Nanobody variants against a Bacillales M10 metallopeptidase domain protein

The target was a Bacillales protein containing a peptidase M10 metallopeptidase domain. Its site comprised strands bearing both hydrophobic and acidic side chains, adjoining loops and helical residues, and the N-terminal segment.

Target sequence: MLRKRAKFATGLFTVVASLSFLTTSAFADHLGGKWDVYNVIYEDINLTSKYSRVLWSAADEWNAISEINLSPADDETGYIAVKHQPKTEDYNLGRTGLYGLGMPYDEMGRLNRGPYASADLIIVRYTCDPLDTTDTIKTITHEFGHTLGLAHTSDTSIDSIMDKSDVFKVRIEGPTRYDRNELRALYD

Starting nanobody (VHH, 121 residues): DVQLVESGGGLVQAGGSLRLSCAASGFTGVPLLMYWGRQAPGKGREWVSGIRVFTGRIAYASSVKGRFTISRDNAKNTLYLQMNNLKPEDTALYYCARLVLDVSYELEEYWGQGTQVTVSS

Numbering is sequential along each chain and follows no antibody scheme. All structures and binding effects were computed, not measured, and may be mistaken.

At the start, the binder's CDR1 lay against target Tyr91, Leu93, Met103 and Tyr105, while CDR2 reached the strands around Glu43 and Asp120. CDR3 met target Thr96, Leu98 and the N-terminal segment, and framework Trp47 covered the target loop from Met108 to Arg110.

1. The Phe54→Ser variant was predicted to bind far less strongly than the start. In CDR2, Phe54 had rested against target Gln85, Leu93 and Ile122, with a backbone hydrogen bond to Lys83. Serine yielded no reliable model of the complex, perhaps because it was too small and polar to cover that surface.

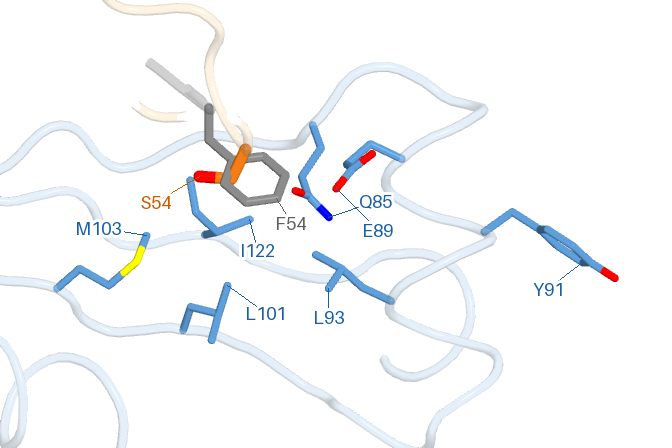
Phe54→Ser, with the old side chain gray, the new one orange and target residues blue, including Gln85, Leu93 and Ile122. Here and below, any dashes link polar atoms that lie close in one sampled model; the text goes by what most predictions agree on, which may be fewer bonds.

2. The Leu32→Asn change severely compromised predicted affinity. Leu32 in CDR1 had contacted target Met103, and with asparagine the binder could not be placed with confidence. A polar amide was probably a poor partner for methionine.

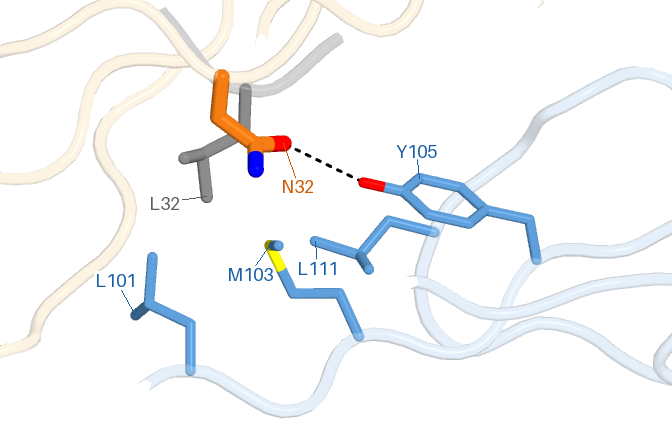
Leu32→Asn with target Leu101, Met103, Tyr105 and Leu111.

3. Leu33→Phe, placed in the starting design, seemed unfavorable to modelled binding. This CDR1 residue traded its contact with target Tyr105 for one with Gly109. Binder Arg52 also lost its packing against target Asp120, and Arg57 its hydrogen bond to target Tyr79, suggesting that the larger ring disturbed CDR2.

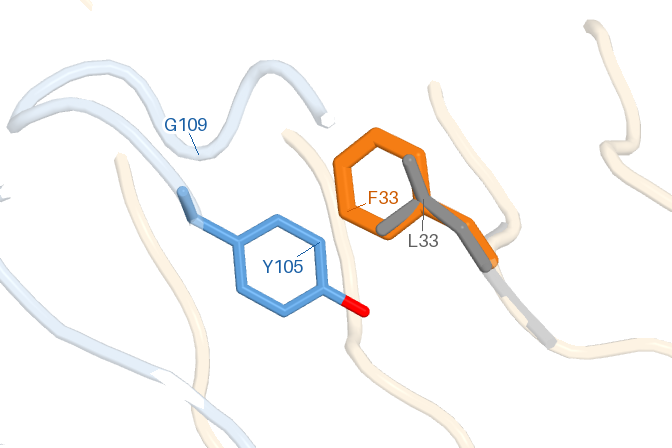
Leu33→Phe with target Tyr105 and Gly109.

4. When Arg57→Leu was put into the binder, predicted affinity fell sharply. This CDR2 arginine had formed a salt bridge with target Glu43, hydrogen-bonded to the backbone of Gly78 and Tyr79, and lain against Ala81. Leucine could supply none of those polar interactions, and no dependable binding arrangement emerged.

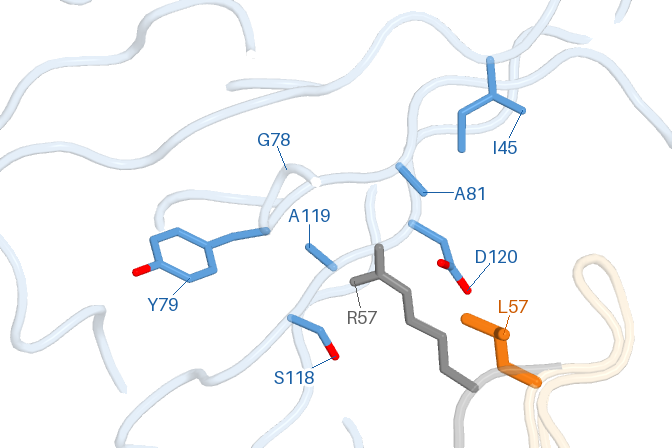
Arg57→Leu with target Gly78, Tyr79, Ala81 and Asp120.

5. The Val53→Tyr variant was predicted to bind more strongly and became the best design so far. Neither side chain at this CDR2 position made a consistent target contact, so the contacts did not explain the gain.

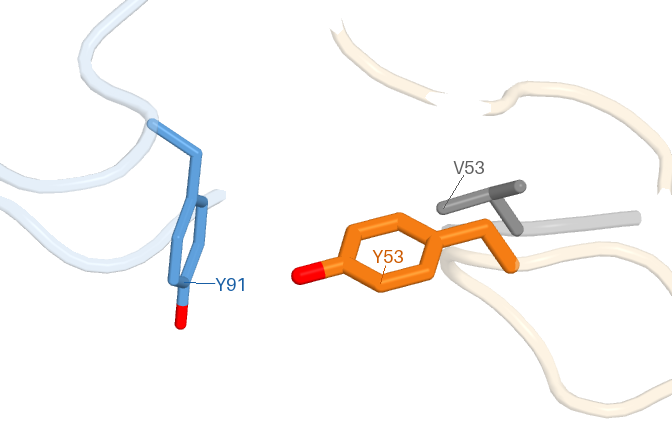
Val53→Tyr with target Tyr91.

6. The Val103→Glu change left predicted affinity about level with that of the Tyr53 design and was not kept. In CDR3, valine had only grazed target Thr96, and glutamate found no lasting partner. Contact between binder Leu101 and target Leu101 was lost without evident net cost.

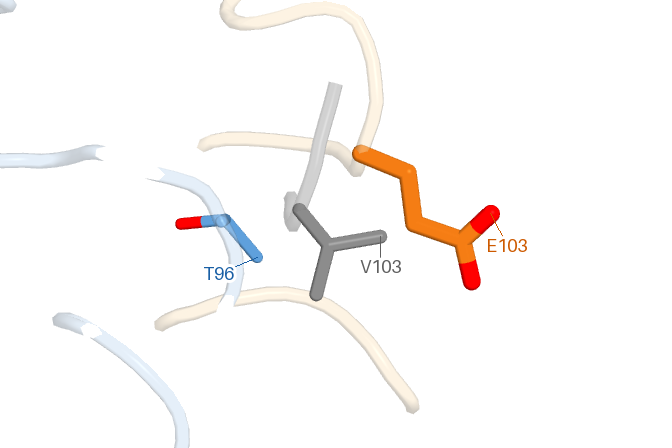
Val103→Glu with target Thr96.

7. Tyr105→Asn, placed in the best design so far, appeared favorable to computed binding and was carried forward with Tyr53. This CDR3 tyrosine had leaned on target Leu98, whereas asparagine hydrogen-bonded to Thr96, including its backbone. The binder shifted, bringing Leu33 against target Tyr105 and Trp47 against target Arg110, while its Leu101 and Trp111 lost packing. The compact amide may have suited Thr96 better, although the repositioning could also have contributed.

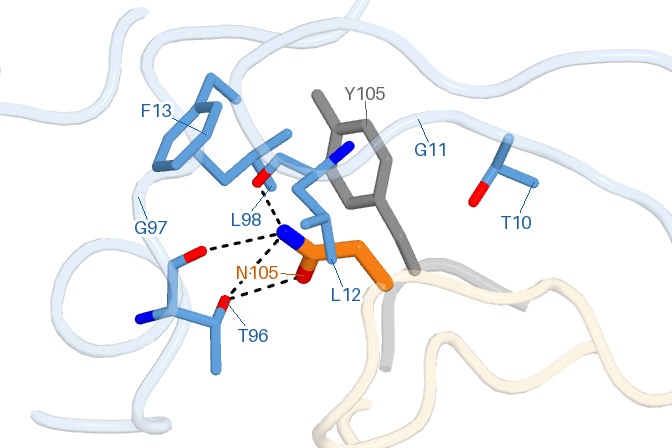
Tyr105→Asn with target Thr96, Gly97 and Leu98.

8. With Glu109→Leu in the binder, predicted affinity fell. Glu109 in CDR3 had lightly brushed target Lys4, Arg5 and Ala6. Leucine instead met target Ala17 as the binder moved, and Thr55 gained contact with target Lys83. The negative charge may have been useful near the basic N-terminal segment.

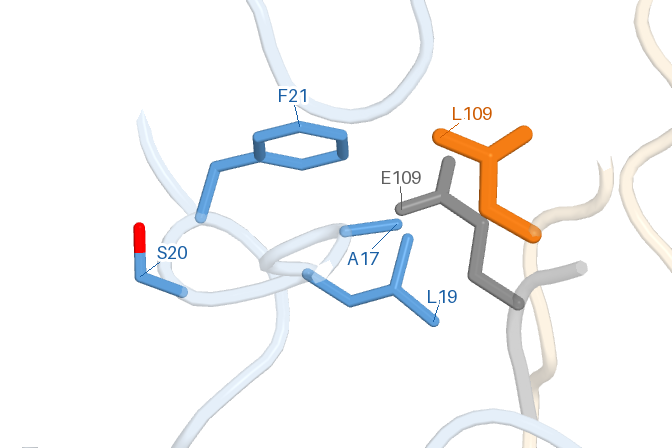
Glu109→Leu with target Ala17, Leu19, Ser20 and Phe21.

9. The Arg57→Leu variant, now carrying Tyr53 and Asn105, was predicted to bind far less strongly than the best design so far. Leucine held no consistent contact in place of arginine's bonds to target Glu43, Gly78 and Tyr79. In the shifted complex, binder Phe54 and Leu99 gained hydrophobic contacts, but Arg52 and Thr55 lost packing. As in design 4, the result pointed to a need for arginine's reach and polar bonding.

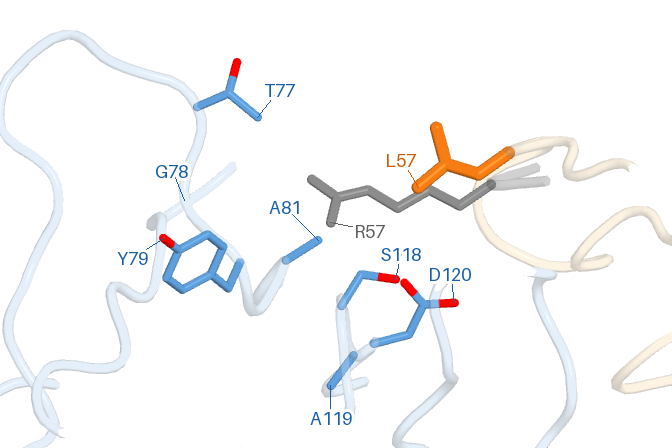
Arg57→Leu with target Thr77, Gly78, Tyr79 and Ala81.

10. The Arg52→Val change greatly reduced computed affinity. Arg52 in CDR2 had formed a salt bridge with target Asp120, hydrogen-bonded to Ser118 and rested on Tyr105. No trustworthy complex was obtained with valine, plausibly because a short, neutral side chain could not replace these interactions.

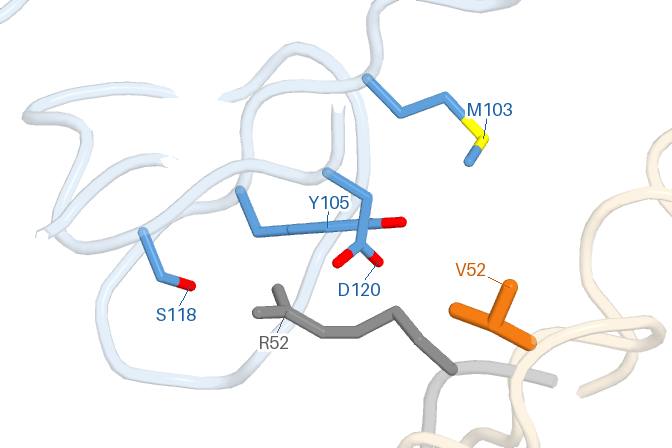
Arg52→Val with target Met103, Tyr105, Ser118 and Asp120.

11. Glu109→Trp, introduced into the best design so far, seemed highly unfavorable to predicted binding. Tryptophan found no stable partner, and the binder moved. Its Tyr53 gained target Glu89 and its Phe54 gained target Met103, but Arg57 lost the salt bridge to target Glu43, and Arg52 and Thr55 lost packing. Removing the charge and adding bulk apparently unsettled CDR2 indirectly.

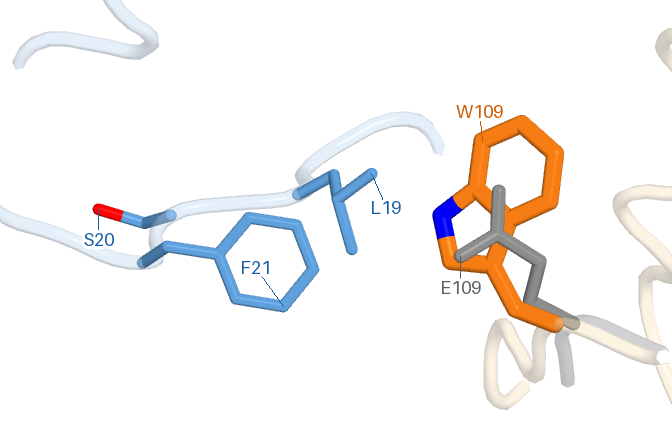
Glu109→Trp with target Leu19, Ser20 and Phe21.

12. When Met34→Gln was introduced, modelled affinity dropped steeply. Neither residue at this CDR1 position consistently touched the target. Binder Leu33, Arg52 and Thr55 nevertheless lost packing, while Tyr53 and Phe54 gained contacts. This position usually faces the nanobody core, so a polar replacement may have weakened support for the loops.

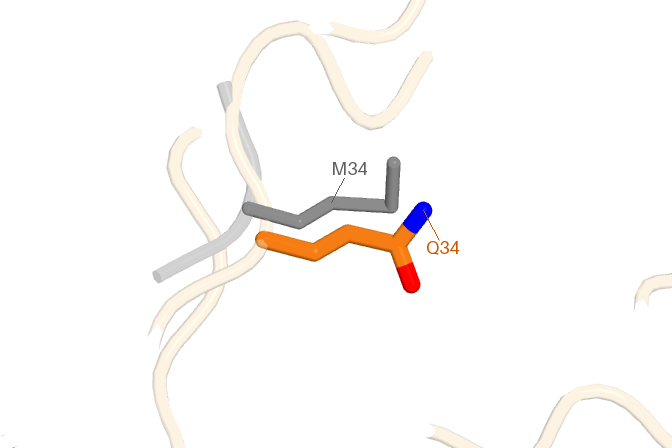
Met34→Gln, with no target residue near enough to be drawn.

13. The Leu101→Asp variant was expected to bind far more weakly, and its placement on the target was uncertain. Binder Leu101 in CDR3 had made only glancing contact with target Leu93, Leu98 and Leu101. Bringing a carboxylate into those hydrophobic surroundings was probably costly.

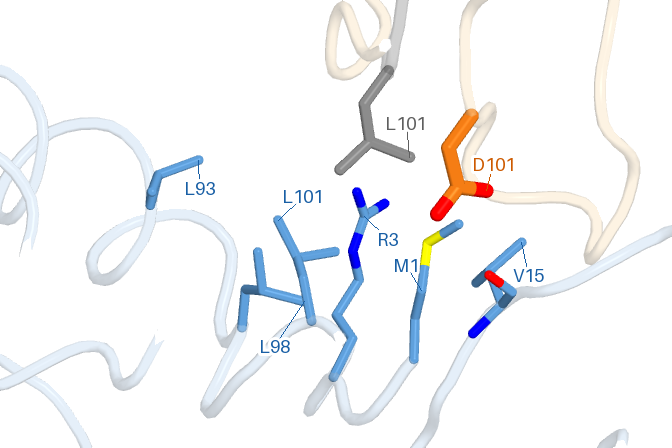
Leu101→Asp with target residues including Leu93, Leu98 and Leu101.

14. The Leu32→Phe change heavily compromised predicted affinity. Phenylalanine still contacted target Met103, but the binder shifted. Its Tyr53 reached target Glu89, while Leu33 parted from target Tyr105 and Thr55 from target Ala81. Together with design 2, this suggested that both size and hydrophobicity mattered here.

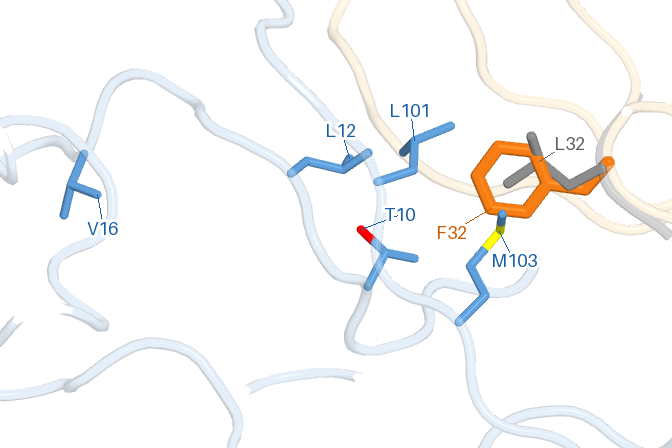
Leu32→Phe with target Leu12, Val16, Leu101 and Met103.

15. Glu109→Tyr, placed in the best design so far, appeared unfavorable to computed binding. Tyrosine lay against target Phe8 and formed a backbone-to-backbone hydrogen bond with Ala6. As the binder moved, Leu99 gained target Leu111, but Leu33 and Thr55 lost packing. Every uncharged replacement tried here displaced the binder and fared worse, consistent with a preference for glutamate.

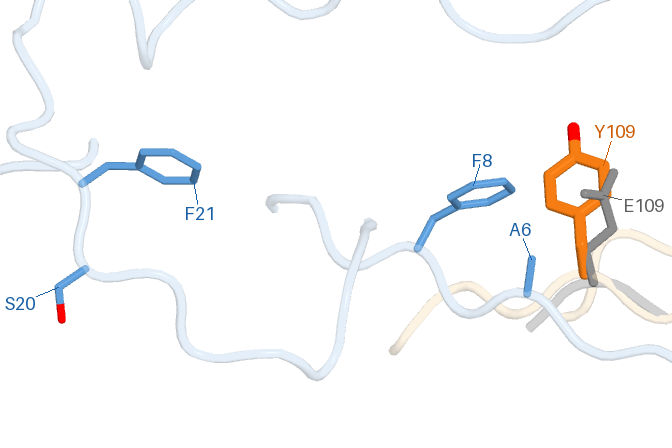
Glu109→Tyr with target Ala6, Phe8, Ser20 and Phe21.

16. When Val103→Glu was put into the binder carrying Tyr53 and Asn105, predicted affinity rose, and the change was kept. Both side chains only grazed target Thr96, while the binder shifted and its Thr55 left target Ala81. These contacts did not explain the gain. The same change had been neutral in design 6, so its benefit may have depended on Asn105.

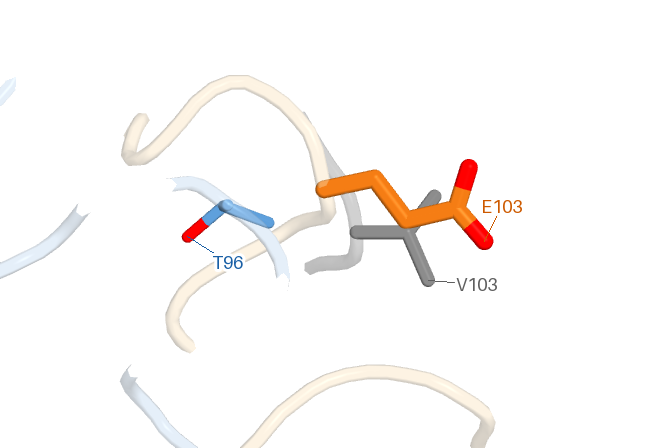
Val103→Glu with target Thr96.

The best design overall was design 16, carrying Val53→Tyr + Val103→Glu + Tyr105→Asn. It was predicted to bind far better than the start, with a confidently modelled interface. There, binder Tyr53 rested against target Tyr91, Asn105 hydrogen-bonded to target Thr96, and the Glu109 backbone paired with that of target Ala6.

Final sequence: DVQLVESGGGLVQAGGSLRLSCAASGFTGVPLLMYWGRQAPGKGREWVSGIRYFTGRIAYASSVKGRFTISRDNAKNTLYLQMNNLKPEDTALYYCARLVLDESNELEEYWGQGTQVTVSS

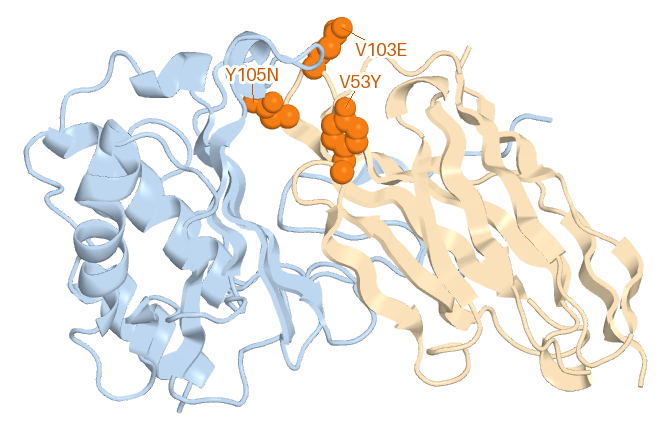
The whole final complex, with the target pale blue, the binder pale orange and side chains that differ from the start as orange spheres.

Against this target, the predictions favored an interface carried by CDR2 and supported by CDR1. In CDR2, they preferred arginines at 52 and 57, facing target Asp120 and Glu43, and a large hydrophobic ring at 54 against target Leu93 and Ile122. In CDR1, they preferred leucines at 32 and 33, against target Met103 and Tyr105, with methionine retained at 34. Tyrosine was favored at binder position 53, and CDR3 did best with leucine at 101, a small hydrogen-bonding amide at 105, glutamate at 109 and, alongside Asn105, glutamate at 103. The changes to avoid in the binder were aliphatic replacements for either arginine, polar or charged residues at 32, 34, 54 or 101, aromatic bulk at 32 or 33, and hydrophobic or aromatic residues at 109.